# Side-chain replacements in a minibinder against a DUF305 domain-containing protein

The target was a DUF305 domain-containing protein from Chitinophagaceae.

Target sequence: MKHILLFFSLAFTLIACNSGSDNAESKTDTTSHTTHTTTDATPAAGENHMKNMHDAMDGSMQQMKSMSMSGDPDHDFAMMMKHHHQGAIDMAKAELAGGTDGKLKQMAQKMIDEQQKENAAFDSFLQSHKPAGNSEYGKKAMGMMTPMSDIKMESGSLDAMFASMMIPHHQDAVKMAQEYLKVGKNAEIKQMAQKVIESQPKEIQELQDWLANHK

Starting binder sequence: SEEERREAGRQLRRRIYKDLIDELIELAAEYRAAKAAGDKERMEELKEKIHEAMEEILEAAEELKEYSEKYGAMGPNKQFVTLLFNRVLKSLQ

This is the structural model for those sequences.
Amino acid sequence: MKHILLFFSLAFTLIACNSGSDNAESKTDTTSHTTHTTTDATPAAGENHMKNMHDAMDGSMQQMKSMSMSGDPDHDFAMMMKHHHQGAIDMAKAELAGGTDGKLKQMAQKMIDEQQKENAAFDSFLQSHKPAGNSEYGKKAMGMMTPMSDIKMESGSLDAMFASMMIPHHQDAVKMAQEYLKVGKNAEIKQMAQKVIESQPKEIQELQDWLANHK
Amino acid sequence: SEEERREAGRQLRRRIYKDLIDELIELAAEYRAAKAAGDKERMEELKEKIHEAMEEILEAAEELKEYSEKYGAMGPNKQFVTLLFNRVLKSLQ
């Protein structure tokens, strides 16, 4: 209740400020800038892309929370990582559709390509693998995931939203892979987990550098 | 039952993230069209509808928050709601 009221109070402050600015001072507004045509090119498309990006991560988290953990760490890691990758793929697709920064769109395309290939490998493994065991890995890994409520979403642009959401998403993937390697048995899946640990911190650094230079 | 509780949680989330937020985004698009057309009466009507839609989203988010605390379901994403609201409010200026 109180957090909703504080949140609502901030929204009222913005509305009141807008309603008071249109009076006598409007003569000095941005009429000399004539930038209004550049700002209306994507407004509705922008909100839809933001929603799609949010829904991608929210949807992957819901799928992971709905999993029944098998007790087989090879199976549980592969299944969790597949859903996690799908969230990243869908966020990256939203960045390609609505983003404006060429470097981030390049990174987004690379993420799509790489993680689709990894998901195909997970699918191939899952098709032939019969889960067995009594490991607590799946529950422990799920408990390490960053809750959606804790994910910081930068508000400046869709590009900034993408970078700020993808960083904790990648950090969680690294944590899942590190815990998996403590108990994993299948050589192919262990190799895939090792690749996550090697590659995703580099992508995290690139996203962090981008945010530092564009915020 | 437990499955009925899970479905109720999914329905609350669908109400927020599909029904109410889609309505807000559509209202914001209608406002931009009215602004482009110079229809000031329609612009003022839509500002009021946008404010009402925002209040309804906040009320539904509070309901989901209470539900998630009671049953352990996923709560609302307050940061996304704030981000969306700020973008829509900026477009009204």
């Amino acid at each position: 209740m109180k957090h909703i009221l504080l949140f609502f109070s901030l929204a009222f402050t913005l509305i009141a400020c807008n309603s008071g600015s249109d009076n006598a001072e409007s003569k000095t507004d941005t009429t000399s800038h004539t930038t209004h045509t550049t700002t209306d090119a994507t407004p509705a498309a922008g909100e839809n892309h933001m929603k799609n990006m949010h829904d991608a991560m929210d949807g992957s988290m819901q799928q992971m929370k709905s999993m029944s953990m098998s007790g087989d760490p090879d199976h549980d890691f592969a299944m969790m990582m597949k859903h996690h990758h799908q969230g990243a793929i869908d966020m990256a697709k939203a960045e390609l559709a609505g983003g404006t920064d060429g470097k981030l769109k390049q990174m987004a395309q690379k993420m799509i390509d790489e993680q689709q290939k990894e998901n195909a490998a997970f699918d191939s493994f899952l098709q032939s693998h019969k889960p067995a065991g009594n490991s607590e890995y799946g529950k422990k890994a799920m408990g390490m995931m960053t809750p959606m409520s804790d994910i910081k979403m930068e508000s400046g642009s869709l590009d900034a939203m993408f970078a700020s959401m993808m960083i904790p998403h990648h950090q969680d993937a690294v944590k899942m892979a590190q815990e998996y390697l403590k108990v994993g048995k299948n050589a192919e899946i262990k190799q895939m987990a090792q690749k996550v640990i090697e590659s995703q911190p580099k992508e995290i650094q690139e996203l962090q550098d981008w945010l530092a230079n564009h915020k | 039952s437990e499955e009925e509780r899970r479905e109720a949680g999914r329905q609350l989330r669908r109400r927020i993230y599909k029904d109410l937020i889609d309505e807000l985004i559509e209202l914001a698009a209608e406002y931009r069209a009215a602004k482009a057309a110079g229809d000031k009466e329609r612009m003022e009507e839509l500002k009021e509808k946008i404010h009402e839609a925002m209040e309804e989203i906040l009320e539904a988010a509070e309901e989901l928050k209470e539900y998630s605390e009671k049953y352990g379901a996923m709560g609302p994403n307050k940061q996304f709601v704030t981000l969306l609201f700020n973008r829509v409010l900026k477009s009204l200026q």

All structures and outcomes below were predicted by computation, and none was checked by experiment.

## 1. p.Glu62Pro + p.Leu83Tyr

The variant p.Glu62Pro + p.Leu83Tyr was predicted to bind far more weakly than the starting design, which remained the incumbent. Binder Glu62, in helix 2, had rested against target Ile4, and Leu83, in helix 3, against target Met50, Met153 and Ser155. No reliable complex emerged. Proline may have disrupted the helix, or tyrosine may have crowded the methionines.

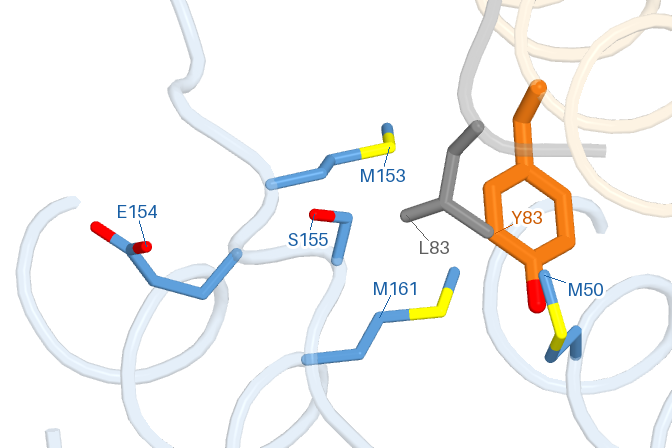
The p.Leu83Tyr replacement overlaid on the incumbent's pose near target Met50, Met153 and Ser155, with the old side chain gray, the new one orange and target residues blue. Here and below, any dashes link polar atoms that lie close in one sampled model; the text counts only contacts that most of the models share.

## 2. p.Asp22Ser

Predicted binding was essentially unchanged by p.Asp22Ser, and the incumbent stayed. Binder Asp22, in helix 1, had formed a salt bridge with target Lys51, which the shorter, neutral serine only grazed. This charge pair therefore appeared dispensable.

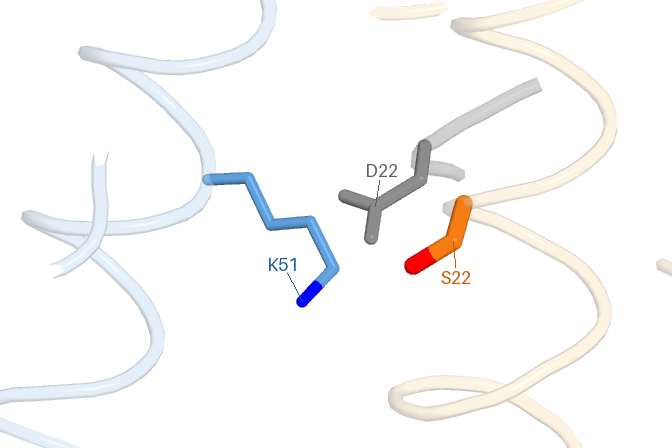
The p.Asp22Ser replacement beside target Lys51.

## 3. p.Lys65Leu + p.Val81Ala

Far weaker binding was predicted for p.Lys65Leu + p.Val81Ala, which was discarded. Neither binder Lys65 in helix 2 nor Val81 in helix 3 had consistently touched the target, yet the variant could not be placed with confidence. The contacts did not explain this, although an effect on the binder's own fold was possible.

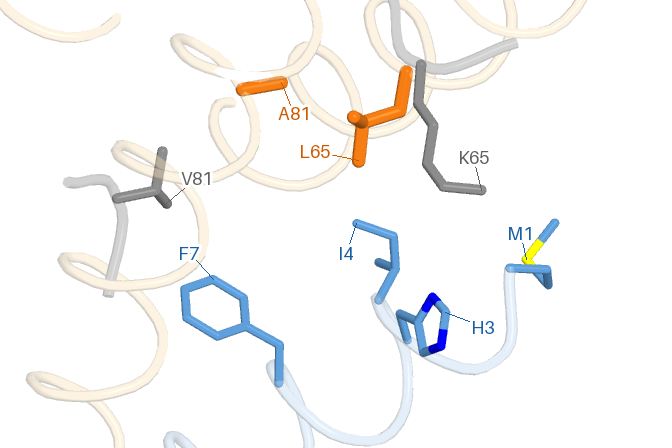
The p.Lys65Leu and p.Val81Ala replacements overlaid on the incumbent's pose near target Met1, His3, Ile4 and Phe7.

## 4. p.Gln79Ser + p.Phe80Asn

The pair p.Gln79Ser + p.Phe80Asn was predicted to bind much more weakly and was dropped. In binder helix 3, Gln79 had hydrogen-bonded to the backbone of target Ser149, Ile151 and Met153, while Phe80 had lain against target Met50, Lys51, His54 and Met153. The variant had no dependable pose. Serine probably lacked glutamine's reach and asparagine the ring's nonpolar surface, but their effects could not be separated.

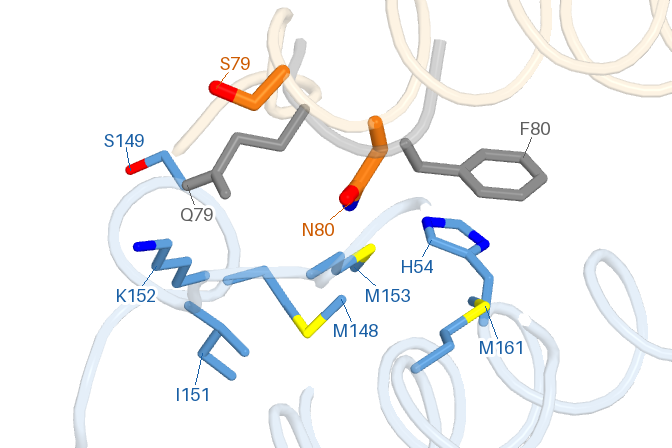
The p.Gln79Ser and p.Phe80Asn replacements overlaid on the incumbent's pose near target His54, Ser149, Ile151 and Met153.

## 5. p.Leu58Ala + p.Gln79Leu

With p.Leu58Ala + p.Gln79Leu, predicted binding was again far weaker, and the incumbent stood. Binder Leu58, in helix 2, had nestled against target Phe7 and Phe8, and alanine offered less hydrophobic surface. A leucine side chain at binder position 79 could not reproduce glutamine's hydrogen bonds to the target backbone. Either loss might explain why no credible complex was obtained.

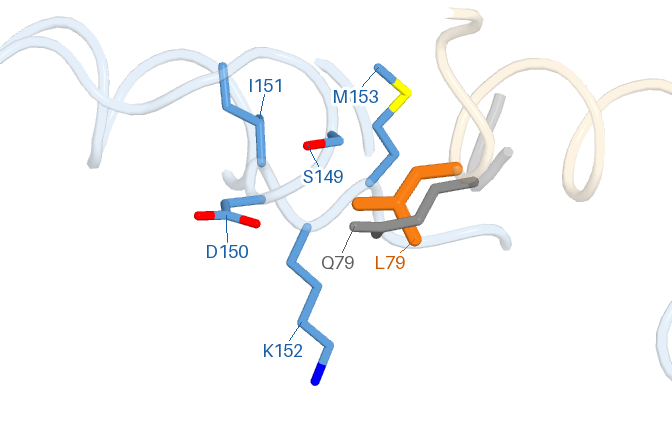
The p.Gln79Leu replacement overlaid on the incumbent's pose beside target Ser149 through Met153.

## 6. p.Ile25Tyr

The lone replacement p.Ile25Tyr was predicted to weaken binding greatly and was not kept. Binder Ile25, in helix 1, had fitted against Glu47 and Lys51 on a target helix; with tyrosine, the binding mode became uncertain. The long stems of such charged residues can accommodate a compact aliphatic group, and the larger, rigid ring probably did not fit.

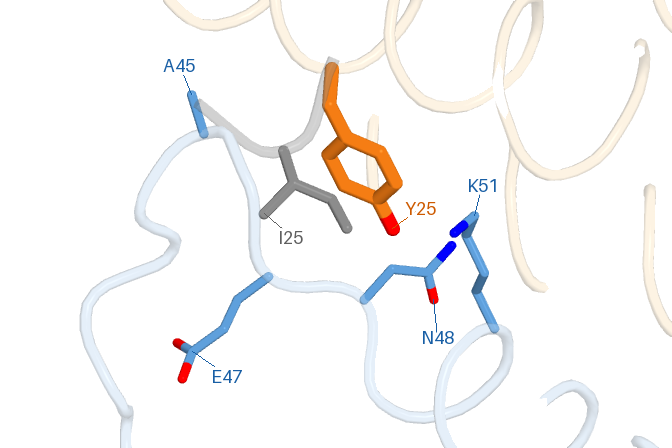
The p.Ile25Tyr replacement near target Glu47, Asn48 and Lys51.

## 7. p.His51Tyr

The p.His51Tyr variant was predicted to bind far more weakly, leaving the incumbent in place. Binder His51, in helix 2, had only brushed target Phe8, yet the variant gave no trustworthy pose. So marginal a contact did not account for so large an effect.

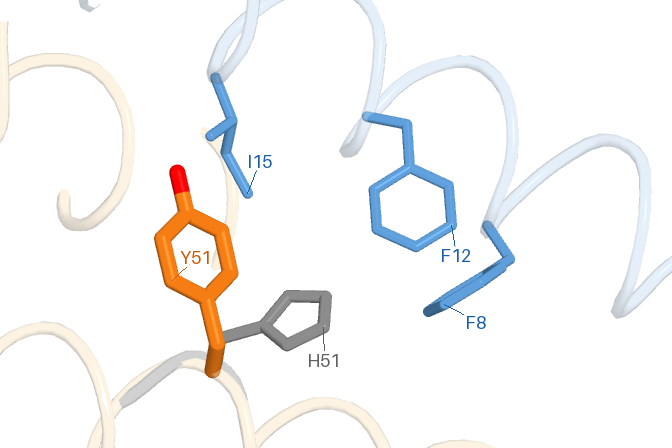
The p.His51Tyr replacement overlaid on the incumbent's pose near target Phe8, Phe12 and Ile15.

## 8. p.Leu83Met

No appreciable change in binding was predicted for p.Leu83Met, so leucine was retained. In a shifted pose, binder Met83 kept leucine's contacts with target Met50, Met153 and Ser155 and also reached target Met161. This methionine-rich patch seemed to accept either aliphatic side chain, and the extra contact brought no evident benefit.

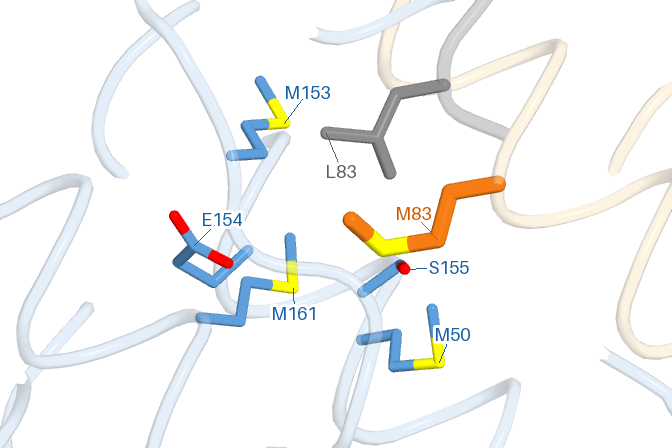
The p.Leu83Met replacement among target Met50, Met153, Ser155 and Met161.

## 9. p.Thr82Met

The variant p.Thr82Met was predicted to bind about as tightly as the incumbent and was not adopted. Binder Thr82, in helix 3, had no persistent target contact, and methionine only skimmed target Phe8. The pose moved and binder Gln79 came against target Lys152, but these additions were apparently too minor to matter.

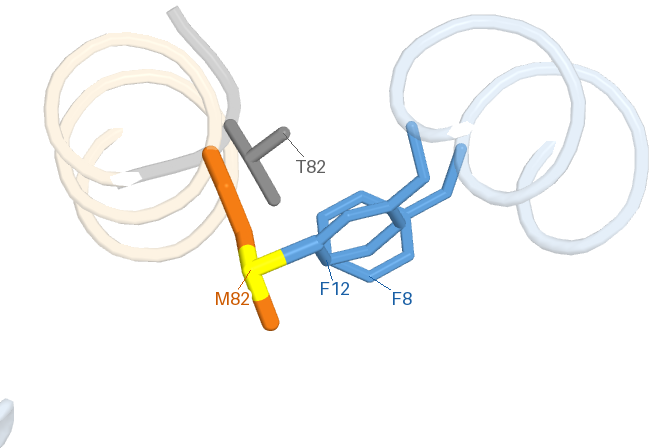
The p.Thr82Met replacement near target Phe8 and Phe12, with the previous binder overlaid on the new pose.

## 10. p.Arg10Tyr

With p.Arg10Tyr, the binder was predicted to bind far more tightly, and this variant became the incumbent. Binder Arg10, in helix 1, had made no lasting target contact, whereas tyrosine hydrogen-bonded to target Gln62.

The pose shifted as well. Binder Arg13 lost its salt bridge with target Asp58, and binder Tyr17 lost its backbone hydrogen bond with target Lys51 and its contact with His54. Instead, binder Arg14 paired with target Asp58 and lay against Gln62, while binder Lys18 formed a salt bridge with target Asp55. The gain plausibly reflected this broader realignment of basic side chains with the acidic target helix, along with tyrosine's own bond.

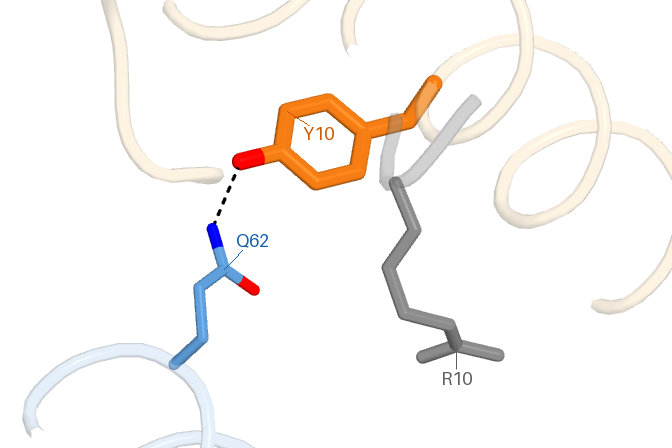
The p.Arg10Tyr replacement beside target Gln62, with the previous binder overlaid on the new pose.

## 11. p.Leu12Ser

Binding was predicted to stay much the same after p.Leu12Ser, and the Tyr10 incumbent remained. Neither side chain at this position in binder helix 1 steadily engaged the target, which may explain the tolerance. A shift in pose brought binder Tyr10 against target Gln62 without clear advantage.

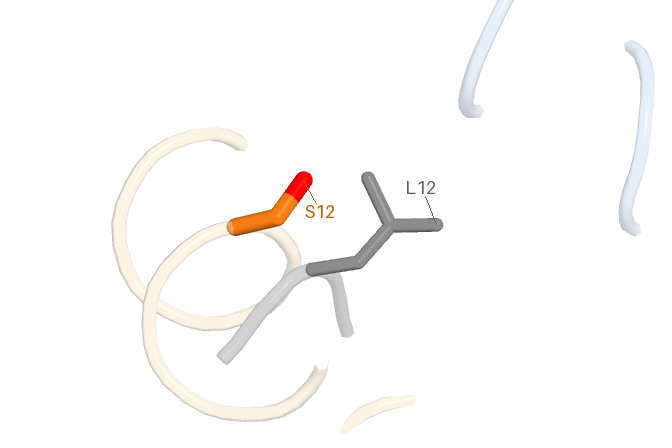
The p.Leu12Ser replacement, with no target residue near enough to be shown.

## 12. p.Asn77Phe + p.Arg87Asn

Much weaker binding was predicted for p.Asn77Phe + p.Arg87Asn, which was set aside. In the incumbent, binder loop residue Asn77 hydrogen-bonded to the backbone of target Met148 and Ile151 and touched Met153. Binder Arg87, in helix 3, lay along target Gly46 and Glu47, forming a salt bridge with the latter. The variant found no convincing pose. Phenylalanine could not supply the hydrogen bonds, nor asparagine the charge, so either might have contributed.

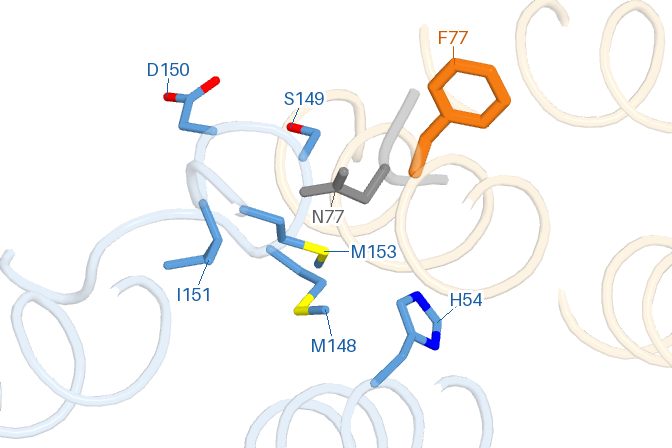
The p.Asn77Phe replacement overlaid on the incumbent's pose near target His54, Met148, Ile151 and Met153.

## 13. p.Arg14Lys + p.Asn77Asp

Although chemically modest, p.Arg14Lys + p.Asn77Asp was predicted to bind far more weakly, and the incumbent was kept. Binder Lys14 hydrogen-bonded to target Gln62 but lacked arginine's salt bridge with target Asp58. Binder Asp77 gave up the backbone bonds to target Met148 and Ile151, instead touching and hydrogen-bonding to target His54.

In the altered pose, binder Gln79 gained a bond to the backbone of target Ile151, but binder Tyr10 lost its bond to target Gln62, and binder Asp22 and Met74 lost packing against target Lys51 and Asp58, respectively. Aspartate cannot donate hydrogen bonds as asparagine does, and lysine is shorter than arginine; either difference could have mattered.

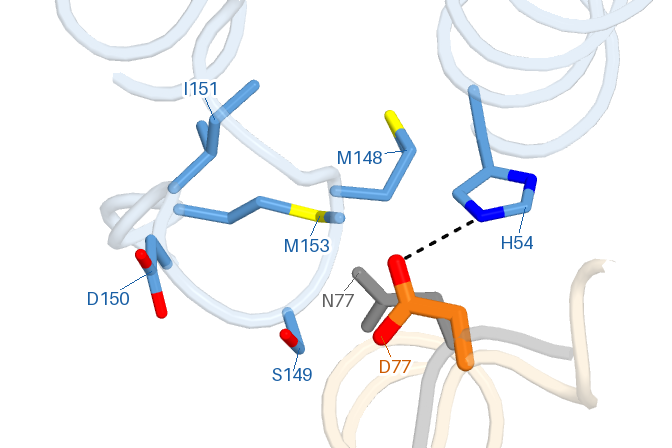
The p.Asn77Asp replacement near target His54, Met148, Ile151 and Met153.

## 14. p.Phe80Tyr

The p.Phe80Tyr variant was predicted to bind comparably to the incumbent and was not carried forward. Binder Tyr80 preserved the ring's contacts with target Lys51, His54, Met153 and Met161. It lost target Met50, which binder Leu83 picked up. The site appeared to accommodate either aromatic ring, without rewarding the hydroxyl.

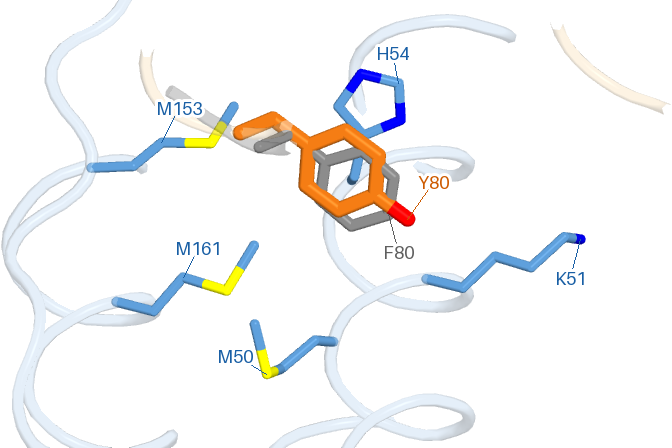
The p.Phe80Tyr replacement among target Met50, Lys51, His54, Met153 and Met161.

## 15. p.Asp19Glu

For p.Asp19Glu, predicted binding neither tightened nor weakened noticeably, and the incumbent stayed. The pose moved, but neither acid at this position in binder helix 1 held a stable target contact. Lengthening the side chain while preserving its charge presumably changed little that mattered.

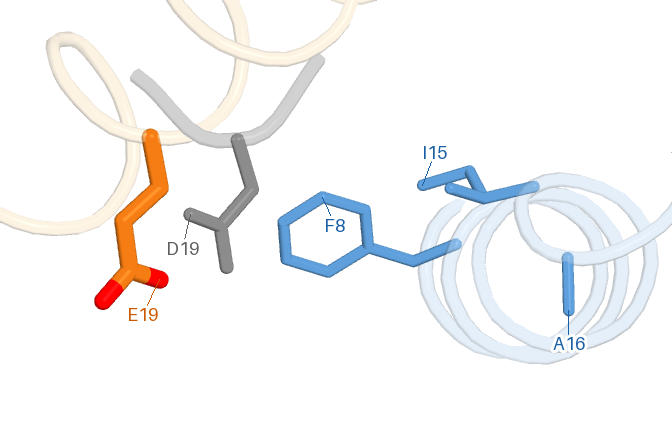
The p.Asp19Glu replacement near target Phe8, Ile15 and Ala16.

## 16. p.Gly75Lys + p.Arg87Asn

The combination p.Gly75Lys + p.Arg87Asn was predicted to bind more tightly and became the incumbent, retaining Tyr10. Binder Gly75, in a loop, had scarcely reached target Ser149, whereas lysine settled against it. Binder Asn87 exchanged arginine's salt bridge with target Glu47 for a hydrogen bond, lost target Gly46 and touched Met50.

As the pose shifted, binder Tyr10, Asn77 and Leu83 gained packing against target Gln62, Ser149 and Met50, respectively. Binder Lys18 and Met74 lost contact with target Asp58, and Leu83 with target Met153. Neither replacement could be credited alone. However, Asn87 was tolerated here, suggesting that Phe77 had been the likelier liability in variant 12.

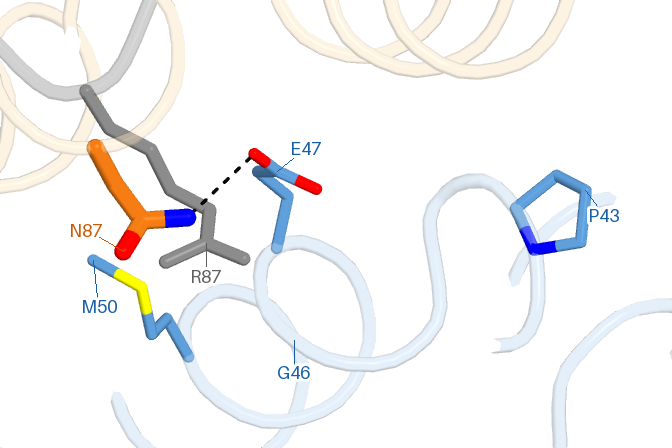
The p.Arg87Asn replacement near target Pro43, Gly46, Glu47 and Met50.

## 17. p.Arg14Glu

The charge reversal p.Arg14Glu was predicted to bind far more weakly and was discarded. Binder Arg14 had paired with target Asp58 and rested against Gln62; glutamate maintained no target contact, probably because the acidic helix repelled it. In the shifted pose, binder Lys18 lost its salt bridge with target Asp55, and binder Tyr10 and Asp22 lost packing against target Gln62 and Lys51, respectively. Binder Leu83 regained target Met153. Together with variant 13, this suggested that arginine at position 14 helped hold helix 1 in place.

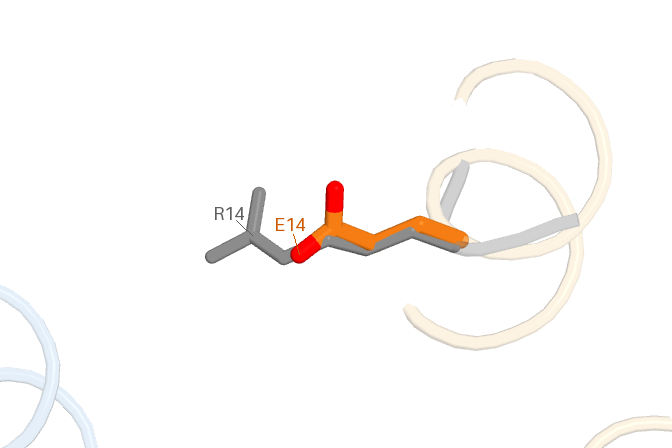
The p.Arg14Glu replacement, with the previous binder overlaid on the new pose and no target residue near enough to be shown.

## Final design and target preferences

The best design was variant 16, carrying p.Arg10Tyr + p.Gly75Lys + p.Arg87Asn. It was predicted to bind far more tightly than the starting design, with a confidently modelled interface.

Final binder sequence: SEEERREAGYQLRRRIYKDLIDELIELAAEYRAAKAAGDKERMEELKEKIHEAMEEILEAAEELKEYSEKYGAMKPNKQFVTLLFNNVLKSLQ

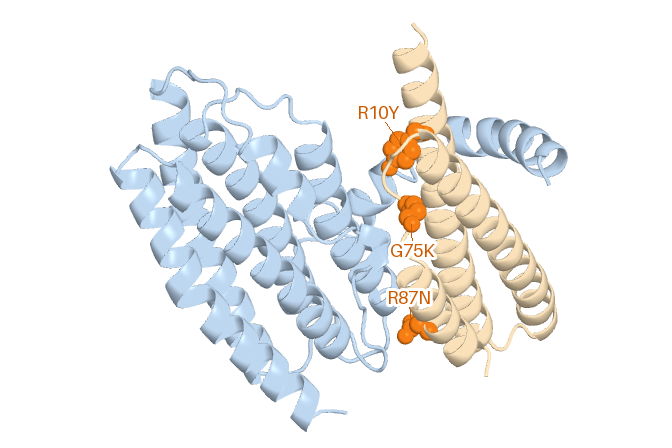
The final complex, with the target pale blue, the binder pale orange and side chains differing from the start shown as orange spheres.

Along binder helix 1, the predictions favored tyrosine at position 10 beside target Gln62, arginine at 14 opposite target Asp58, and compact isoleucine at 25 against target Glu47 and Lys51. Binder Lys18 paired with target Asp55, despite lying near the like-charged target Lys51.

In the binder loop and helix 3, they favored the amides Asn77 and Gln79, which bonded to the target backbone between Met148 and Met153, although both were varied only alongside other replacements. The target's methionine-rich patch suited an aromatic ring at binder position 80 and leucine or methionine at 83. Binder Lys75 and Asn87, facing target Ser149 and Glu47, were favored as a pair.

The predictions argued against an acid at binder position 14 and tyrosine at 25 or 51. Less certainly, because the evidence came from paired replacements, they disfavored lysine at 14, loss of the amides at 77 and 79, a small polar residue at 80, tyrosine at 83, proline in helix 2, and the tested changes at 58, 65 and 81.